Target, a DUF2384 domain-containing protein from Pseudoalteromonas: MTRSNVNLESTESALVALKAFFSIMTQWRVSEEEQRILLGNPTNEVFETWKCGEATSLEKDVFMRISYVIGIYKNLMTLFPKQNQANEWLHKPNKAFDGSTALGLMLLGQTVHLREVRRYLDAQL

Starting design, a 66-residue minibinder: MTLREALDRLAPLMVADFRLGYRADGRDLEEGIEFFVDLLSRQSGAPREEAREAVREEIREIERRQ

Predicted starting complex, target first:
Amino acid sequence: MTRSNVNLESTESALVALKAFFSIMTQWRVSEEEQRILLGNPTNEVFETWKCGEATSLEKDVFMRISYVIGIYKNLMTLFPKQNQANEWLHKPNKAFDGSTALGLMLLGQTVHLREVRRYLDAQL
Amino acid sequence: MTLREALDRLAPLMVADFRLGYRADGRDLEEGIEFFVDLLSRQSGAPREEAREAVREEIREIERRQ
């Protein structure tokens, strides 16, 4: 009742999650404005503190968004041998997304959009 | 890139997987380890067994820092 083995509200957990997220953003070459959207539109000031490793906690929704992004990354690296192939897939119109790009769907800003892309990729494995 | 450079690039994701349990999508621990071994070997060009040793050492470091 007092503590779990994984404390998602701890400072350490927030920093671990954010570090993984930003590593992926660098690899996907996603702009900072787009990164803010993927994280649930924190203010610029909050986003900058997250980038500098100064977060103290994250809301559950932010952890869930990061979990979906990590899952998308891992599925892409399973499906595509090289990073540039994964990046091309993210940016190309896709019939499964009604002609939108996967990144475009993710940038609609709701957690359900990240889950939709994650589920699509799970089915491709 | 070198094995060290590739490992440094992937380490944040390994820490997230191992410490935060982001493998909740049904993949077991062995599958998670093999994912990183394969990816590290591909990105570095290192033999698979060398990559496996590096992944195992990183996991030990993650556990020790708890």
């Amino acid at each position: 009742m007092t503590r779990s083995n994984v404390n998602l509200e701890s400072t350490e957990s927030a920093l671990v999650a954010l570090k993984a997220f930003f590593s992926i953003m660098t690899q996907w070459r996603v702009s900072e404005e787009e990164q803010r959207i993927l994280l649930g539109n924190p203010t610029n000031e909050v986003f900058e503190t997250w980038k500098c490793g100064e977060a103290t906690s994250l809301e559950k929704d932010v952890f869930m968004r990061i979990s979906y992004v990590i899952g998308i990354y891992k599925n892409l690296m399973t499906l595509f041998p090289k990073q540039n192939q994964a990046n091309e897939w993210l940016h190309k119109p896709n019939k499964a997304f009604d002609g939108s790009t996967a990144l475009g769907l993710m940038l609609l800003g709701q957690t359900v959009h990240l889950r939709e892309v994650r589920r699509y990729l799970d089915a491709q494995l | 890139m070198t094995l060290r450079e590739a490992l440094d690039r992937l380490a944040p994701l390994m820490v997230a997987d191992f410490r935060l349990g982001y493998r909740a999508d049904g993949r077991d621990l062995e599958e998670g380890i093999e994912f990183f071994v394969d990816l590290l070997s591909r990105q570095s060009g290192a033999p698979r067994e060398e990559a496996r040793e590096a992944v195992r050492e990183e996991i030990r470091e993650i556990e020790r820092r708890q």

The site was a largely helical surface of the target. The binder's first helix lay along target Val16, Ala17, Ile24, Ile70 and Tyr73, with salt bridges from binder Arg19 to target Glu12 and from binder Asp17 to target Lys74. Its second helix rested against target Lys74 and Met77. All structures and outcomes here came from computation, and no affinity was measured. Each round applied several substitutions to the working design, the best binder found up to that point.

## Round 1

R9E, L10N and L20I were together predicted to weaken binding. In the binder's first helix, Arg9 had hydrogen-bonded to target Ser23 and lain against Gln27, whereas Glu9 and Asn10 made no lasting contact. Binder Ile20 kept target Ala17 and reached Phe63 but gave up Ser13 and Val16. The pose shifted, and the new contacts apparently did not repay those lost.

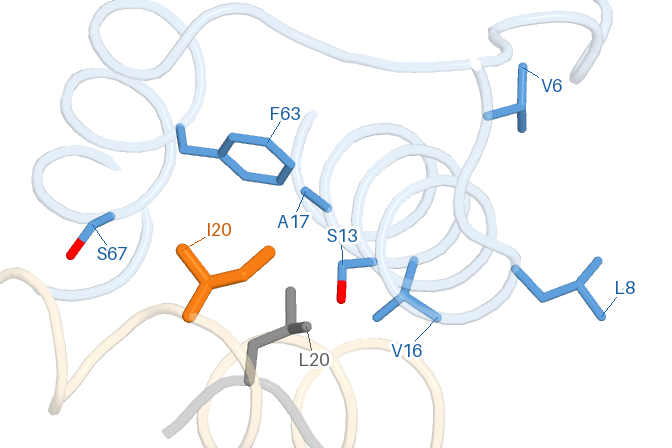
L20I near target Ser13, Val16, Ala17 and Phe63, with the old side chain gray, the new one orange and target residues blue. Each close-up shows one of several predicted models, with close polar atoms joined by dashes; the text follows the consensus of the predictions, so the two can differ.

## Round 2

Predicted binding weakened sharply with L13R, A16L and R23V. The variant could not be placed reliably on the target. Binder Leu13 had sat against target Ile24 and Tyr73, a nonpolar setting that probably suits arginine poorly. Binder Ala16 had grazed target Val16, Ala20 and Ile70, where leucine may have lacked room.

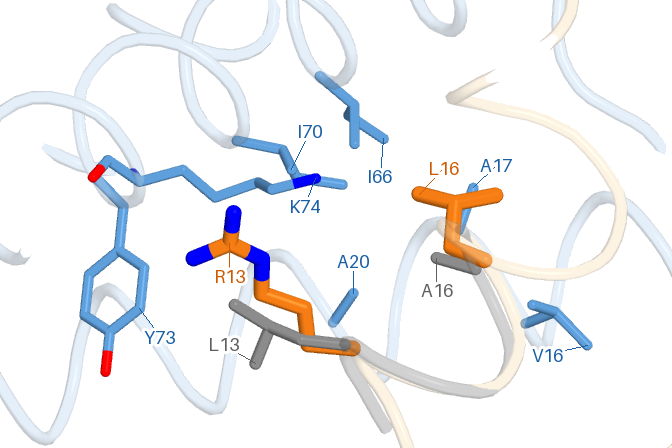
L13R and A16L, laid onto the earlier pose, near target Val16, Ala20, Ile70 and Tyr73.

## Round 3

The combination of R27Q, R42W and Q43N was predicted to weaken binding. In the binder's loop, Gln27 removed a positive charge from beside target Lys74. In the second helix, however, Arg42 had hydrogen-bonded to the backbone of target Met77 and Pro81, and Trp42 merely leaned on Pro81. Binder Asn43 lost a faint contact with target Met77. The missing hydrogen bonds may have outweighed any relief of repulsion.

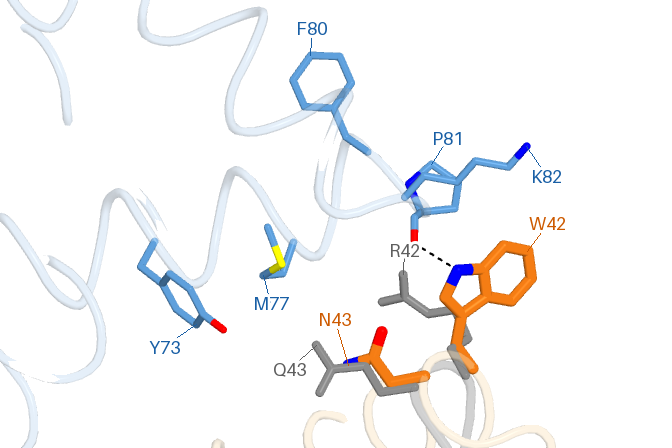
R42W and Q43N near target Met77, Phe80 and Pro81.

## Round 4

R9H, R19N and F35L weakened predicted binding severely. No dependable pose emerged. The substitutions removed the arginines that had bonded to target Ser23 and Glu12, along with the second-helix ring that had covered target Lys74 and Met77. Disturbing such widely spaced contacts at once may have been too much.

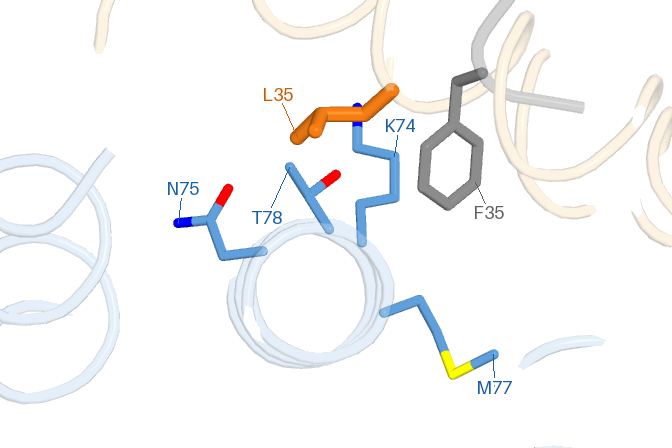
F35L near target Lys74, Met77 and Thr78.

## Round 5

With L20F, G32V and Q43E, the model predicted weaker binding. Binder Phe20 still met target Val16 and Ala17 but no longer Ser13, and binder Tyr22 lost target Ile66, suggesting that the larger ring fitted less well. In the second helix, Val32 and Glu43 only brushed target Lys74 and Gln83, respectively.

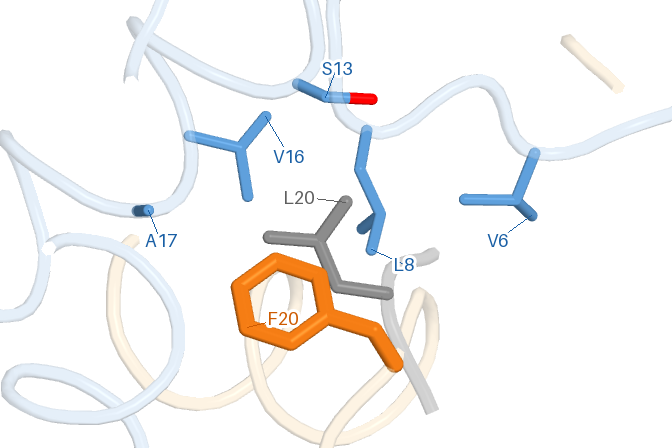
L20F near target Ser13, Val16 and Ala17.

## Round 6

R9T, R19H and D25E were predicted to weaken binding. Binder Thr9 scarcely reached target Ser23, His19 exchanged the Glu12 salt bridge for contact with target Val16, and Glu25 lost a slight contact with target Arg118. The pose shifted, drawing binder Leu20 off target Ser13 and Val16 and bringing binder Arg27 near target Arg118. Poorer packing and the meeting of like charges could both have contributed.

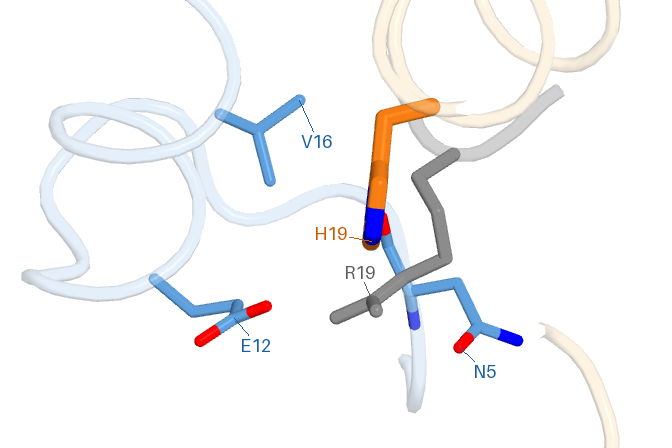
R19H near target Glu12 and Val16.

## Round 7

Binding was predicted to weaken after R19N, L20N, F35M and R42Y. The binder adopted a different pose, in which Asn20 hydrogen-bonded to target Ser67 and Met35 lay against target Ile24, Ile70 and Tyr73. Binder Asn19 and Tyr42 made no persistent contact. A polar residue at position 20 may have been a poor match for the Val16 and Ala17 patch that leucine had covered on the target.

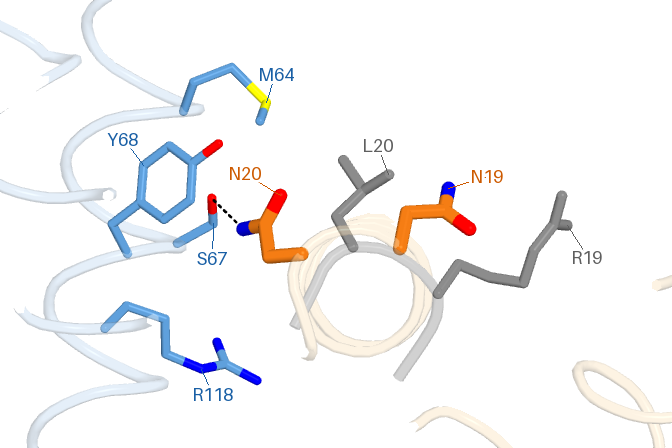
L20N and R19N, with the old binder laid onto the new pose, near target Met64, Ser67 and Tyr68.

## Round 8

A16N, Y22D, D25W and F35I brought a large predicted weakening of binding. The model found no convincing placement. Binder Tyr22 had hydrogen-bonded to the backbone of target Phe63 and rested on Ile66 and Ile70. Asp22 and Asn16 put polar groups where the binder had faced mostly nonpolar target side chains, a plausible cost, although their effects could not be separated from the other two changes.

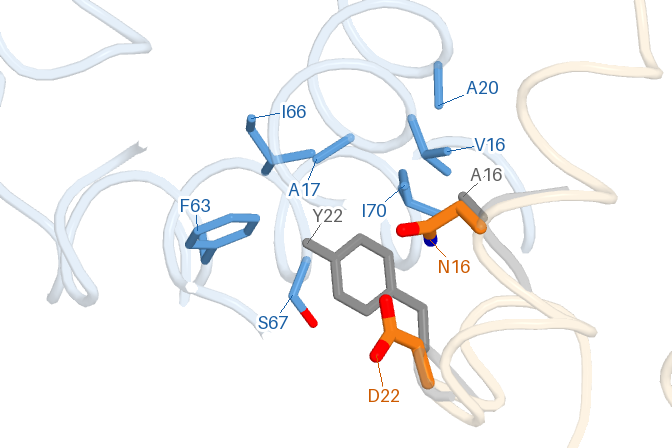
Y22D and A16N, laid onto the earlier pose, near target Val16, Phe63, Ile66 and Ile70.

## Round 9

L10I, P12L, Y22L and R23Y were predicted to weaken binding greatly. Binder Leu12 kept target Lys19 but lost Ser23, and Ile10 found no partner. Binder Leu22 gave up the tyrosine's contacts and only skimmed target Leu8, while Tyr23 hardly reached target Thr2 and Arg3. The first helix thus seemed to lose packing without gaining a substitute.

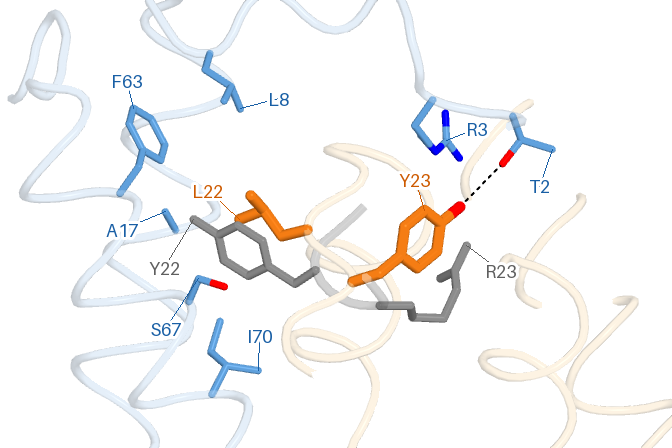
Y22L and R23Y near target Thr2, Arg3, Leu8 and Phe63.

## Round 10

P12T, L20V, R23L and G32R were predicted to strengthen binding greatly, and this variant became the working design. The pose shifted. Binder Arg23 had only grazed target Lys74, whereas Leu23 settled among target Leu8, Phe63 and Met64. Binder Val20 met target Ala17 and Phe63 and formed a backbone hydrogen bond with Ser67. Binder Thr12 lay against target Lys19 and Ala20, while Arg32 made little contact.

Covering this hydrophobic patch with leucine is a likely source of the gain, perhaps helped by the compact valine, though no substitution was tested alone. The gain came even as binder Tyr22 lost target Ile66 and Ser67.

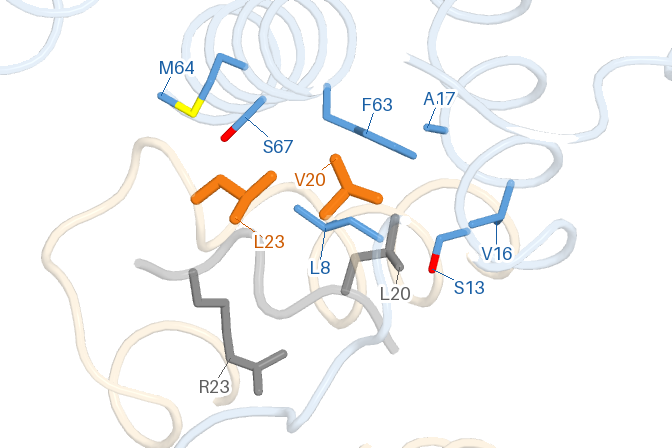
L20V and R23L near target Leu8, Ala17, Phe63, Met64 and Ser67.

## Round 11

Adding A11S, R19L and Y22P strengthened predicted binding, and all three were carried forward. Binder Tyr22 had become marginal in the shifted pose, and Pro22 now rested on target Val6. Binder Leu23 also gained target Val6, and Val20 gained target Ser13. Binder Leu19 stayed against target Glu12 without the arginine's salt bridge, which was therefore dispensable here, and Ser11 stayed clear of the target. Closer packing around target Val6 may explain the improvement.

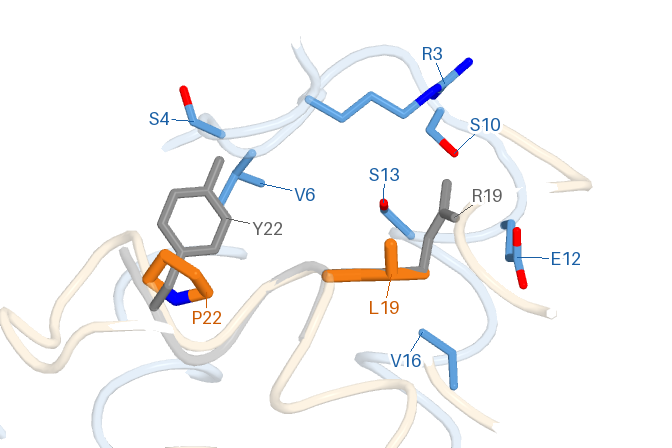
R19L and Y22P near target Val6, Glu12, Ser13 and Val16.

## Round 12

G21Y, L23M, R27N and Q66W were predicted to weaken binding substantially. Binder Met23 retained the leucine's partners, but Tyr21 lost the backbone hydrogen bond that glycine had made to target Ser67. Binder Asn27 lost a hydrogen bond to target Asn75 and a salt bridge to Asp122, while terminal Trp66 traded its hydrogen bond with target Glu12 for packing. These polar contacts probably mattered, even though Arg27 had also sat near positive charges on the target.

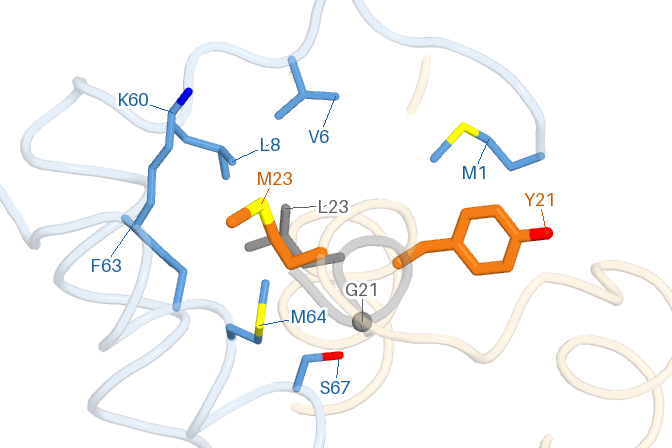
L23M and G21Y near target Val6, Leu8, Phe63, Met64 and Ser67.

## Round 13

A steep fall in predicted binding followed T12Q, G21N, D25Y and F35H. The pose became uncertain. Binder Asp25 had formed a salt bridge with target Arg118, which tyrosine cannot reproduce. Larger side chains at binder positions 12 and 21 may also have crowded target Ala20 and Ser67, and His35 offered target Lys74 a smaller, more polar ring.

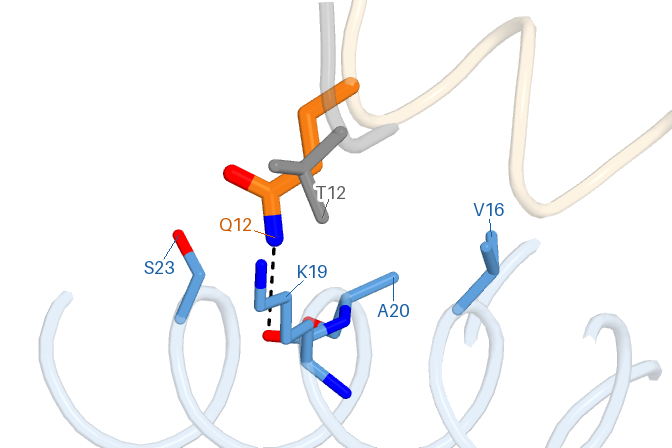
T12Q near target Val16, Lys19 and Ala20.

## Round 14

V15T, L19E, L23P and A24T were predicted to weaken binding drastically. No reliable complex was obtained. Binder Glu19 would have faced the like charge of target Glu12, and Pro23 removed the leucine from the target's hydrophobic patch. The threonines added polarity where binder Val15 had met target Val16 and binder Ala24 had met target Ser67 and Tyr68. Any of these could have contributed.

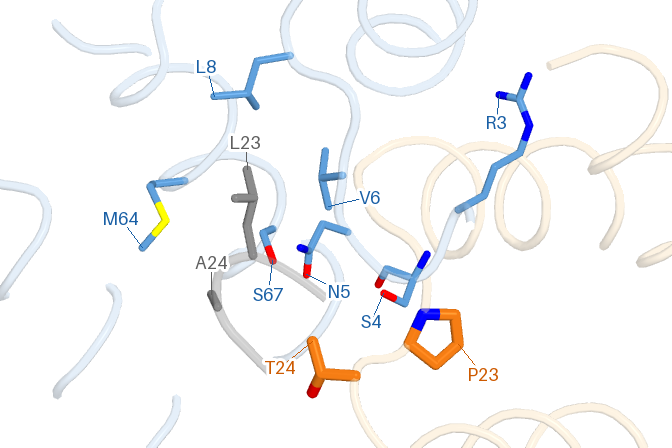
L23P and A24T, laid onto the earlier pose, near target Val6, Leu8, Met64 and Ser67.

## Round 15

Predicted binding was much weaker with D17N, A24P and Q66E. Again the binder had no trustworthy placement. Asn17 removed the charge that had paired with target Lys74, and Glu66 put an acid where glutamine had hydrogen-bonded to target Glu12. Proline, which lacks a backbone NH, may have disturbed the helix end where binder Ala24 had bonded to target Ser67.

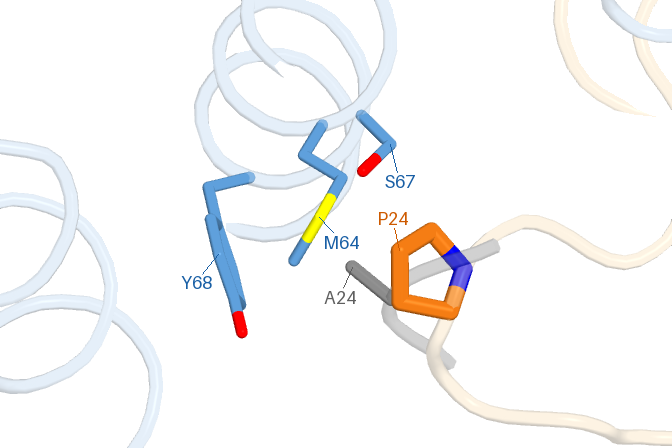
A24P near target Met64, Ser67 and Tyr68.

## Round 16

L10N, V15A and E63L left predicted binding essentially unchanged, and the working design was retained. Binder Ala15 still touched target Val16, position 10 remained off the interface, and Leu63 in the third helix only brushed target Met1. A few contacts changed elsewhere, including the loss of binder Arg42's hydrogen bond to target Met77, with no evident net effect.

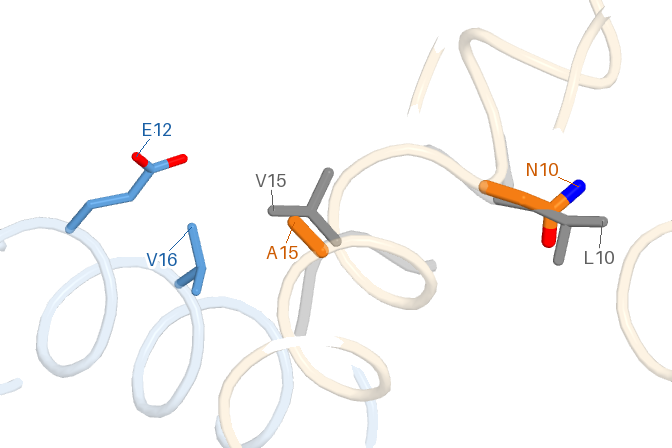
V15A and L10N near target Glu12 and Val16.

## Round 17

V15A, E58Q and E63L made little difference to predicted binding and were not kept. Binder Ala15 now only grazed target Val16, and positions 58 and 63 had no lasting contact before or after. Binder Val20 lost its hydrogen bond to target Ser67 without apparent cost. With the previous round, this suggested that position 15 tolerates a smaller side chain.

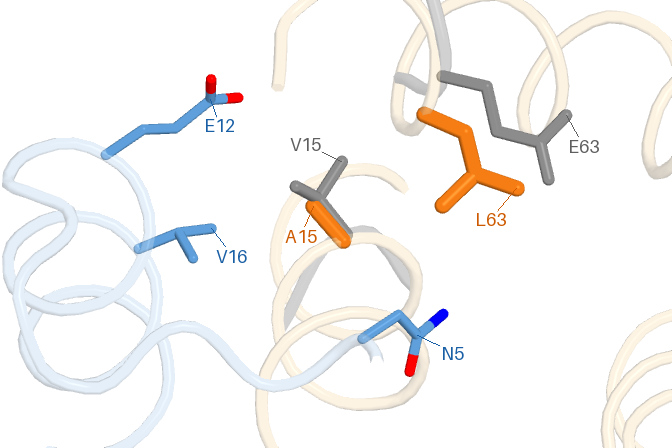
V15A and E63L near target Glu12 and Val16.

## The final design and the target's preferences

The best design overall came from round 11 and carried A11S, P12T, R19L, L20V, Y22P, R23L and G32R. Its interface was modelled with confidence, and it was predicted to bind far more strongly than the starting design.

Final design: MTLREALDRLSTLMVADFLVGPLADGRDLEERIEFFVDLLSRQSGAPREEAREAVREEIREIERRQ

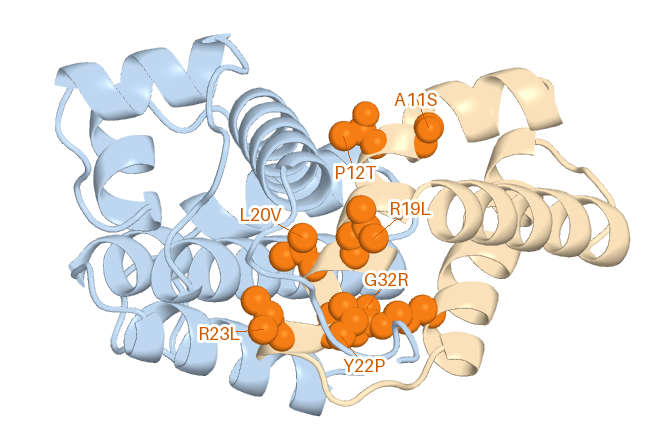
The whole final complex, with the target pale blue, the binder pale orange and side chains that differ from the start as orange spheres.

The predictions favor a binder whose first helix covers the hydrophobic patch of target Val6, Leu8, Phe63 and Met64, with leucine at position 23, proline at 22 and a compact valine at 20. Small binder residues, Gly21 and Ala24, appear to let the backbone approach target Ser67. Binder Thr12, Leu13, Ala16 and Leu19 extend the packing along the target's helices, while Phe35 and Leu39 cover target Lys74 and Met77.

Around this core, the predictions favor complementary charges: binder Asp17 with target Lys74, Asp25 with target Arg118, and Arg27 with target Asp122. They disfavor acids facing target Glu12, larger residues at binder positions 16, 21 and 24, and proline at 23 or 24, while positions 10, 15, 58 and 63 appear tolerant. Because substitutions were always made in groups, each single-position preference remains an inference.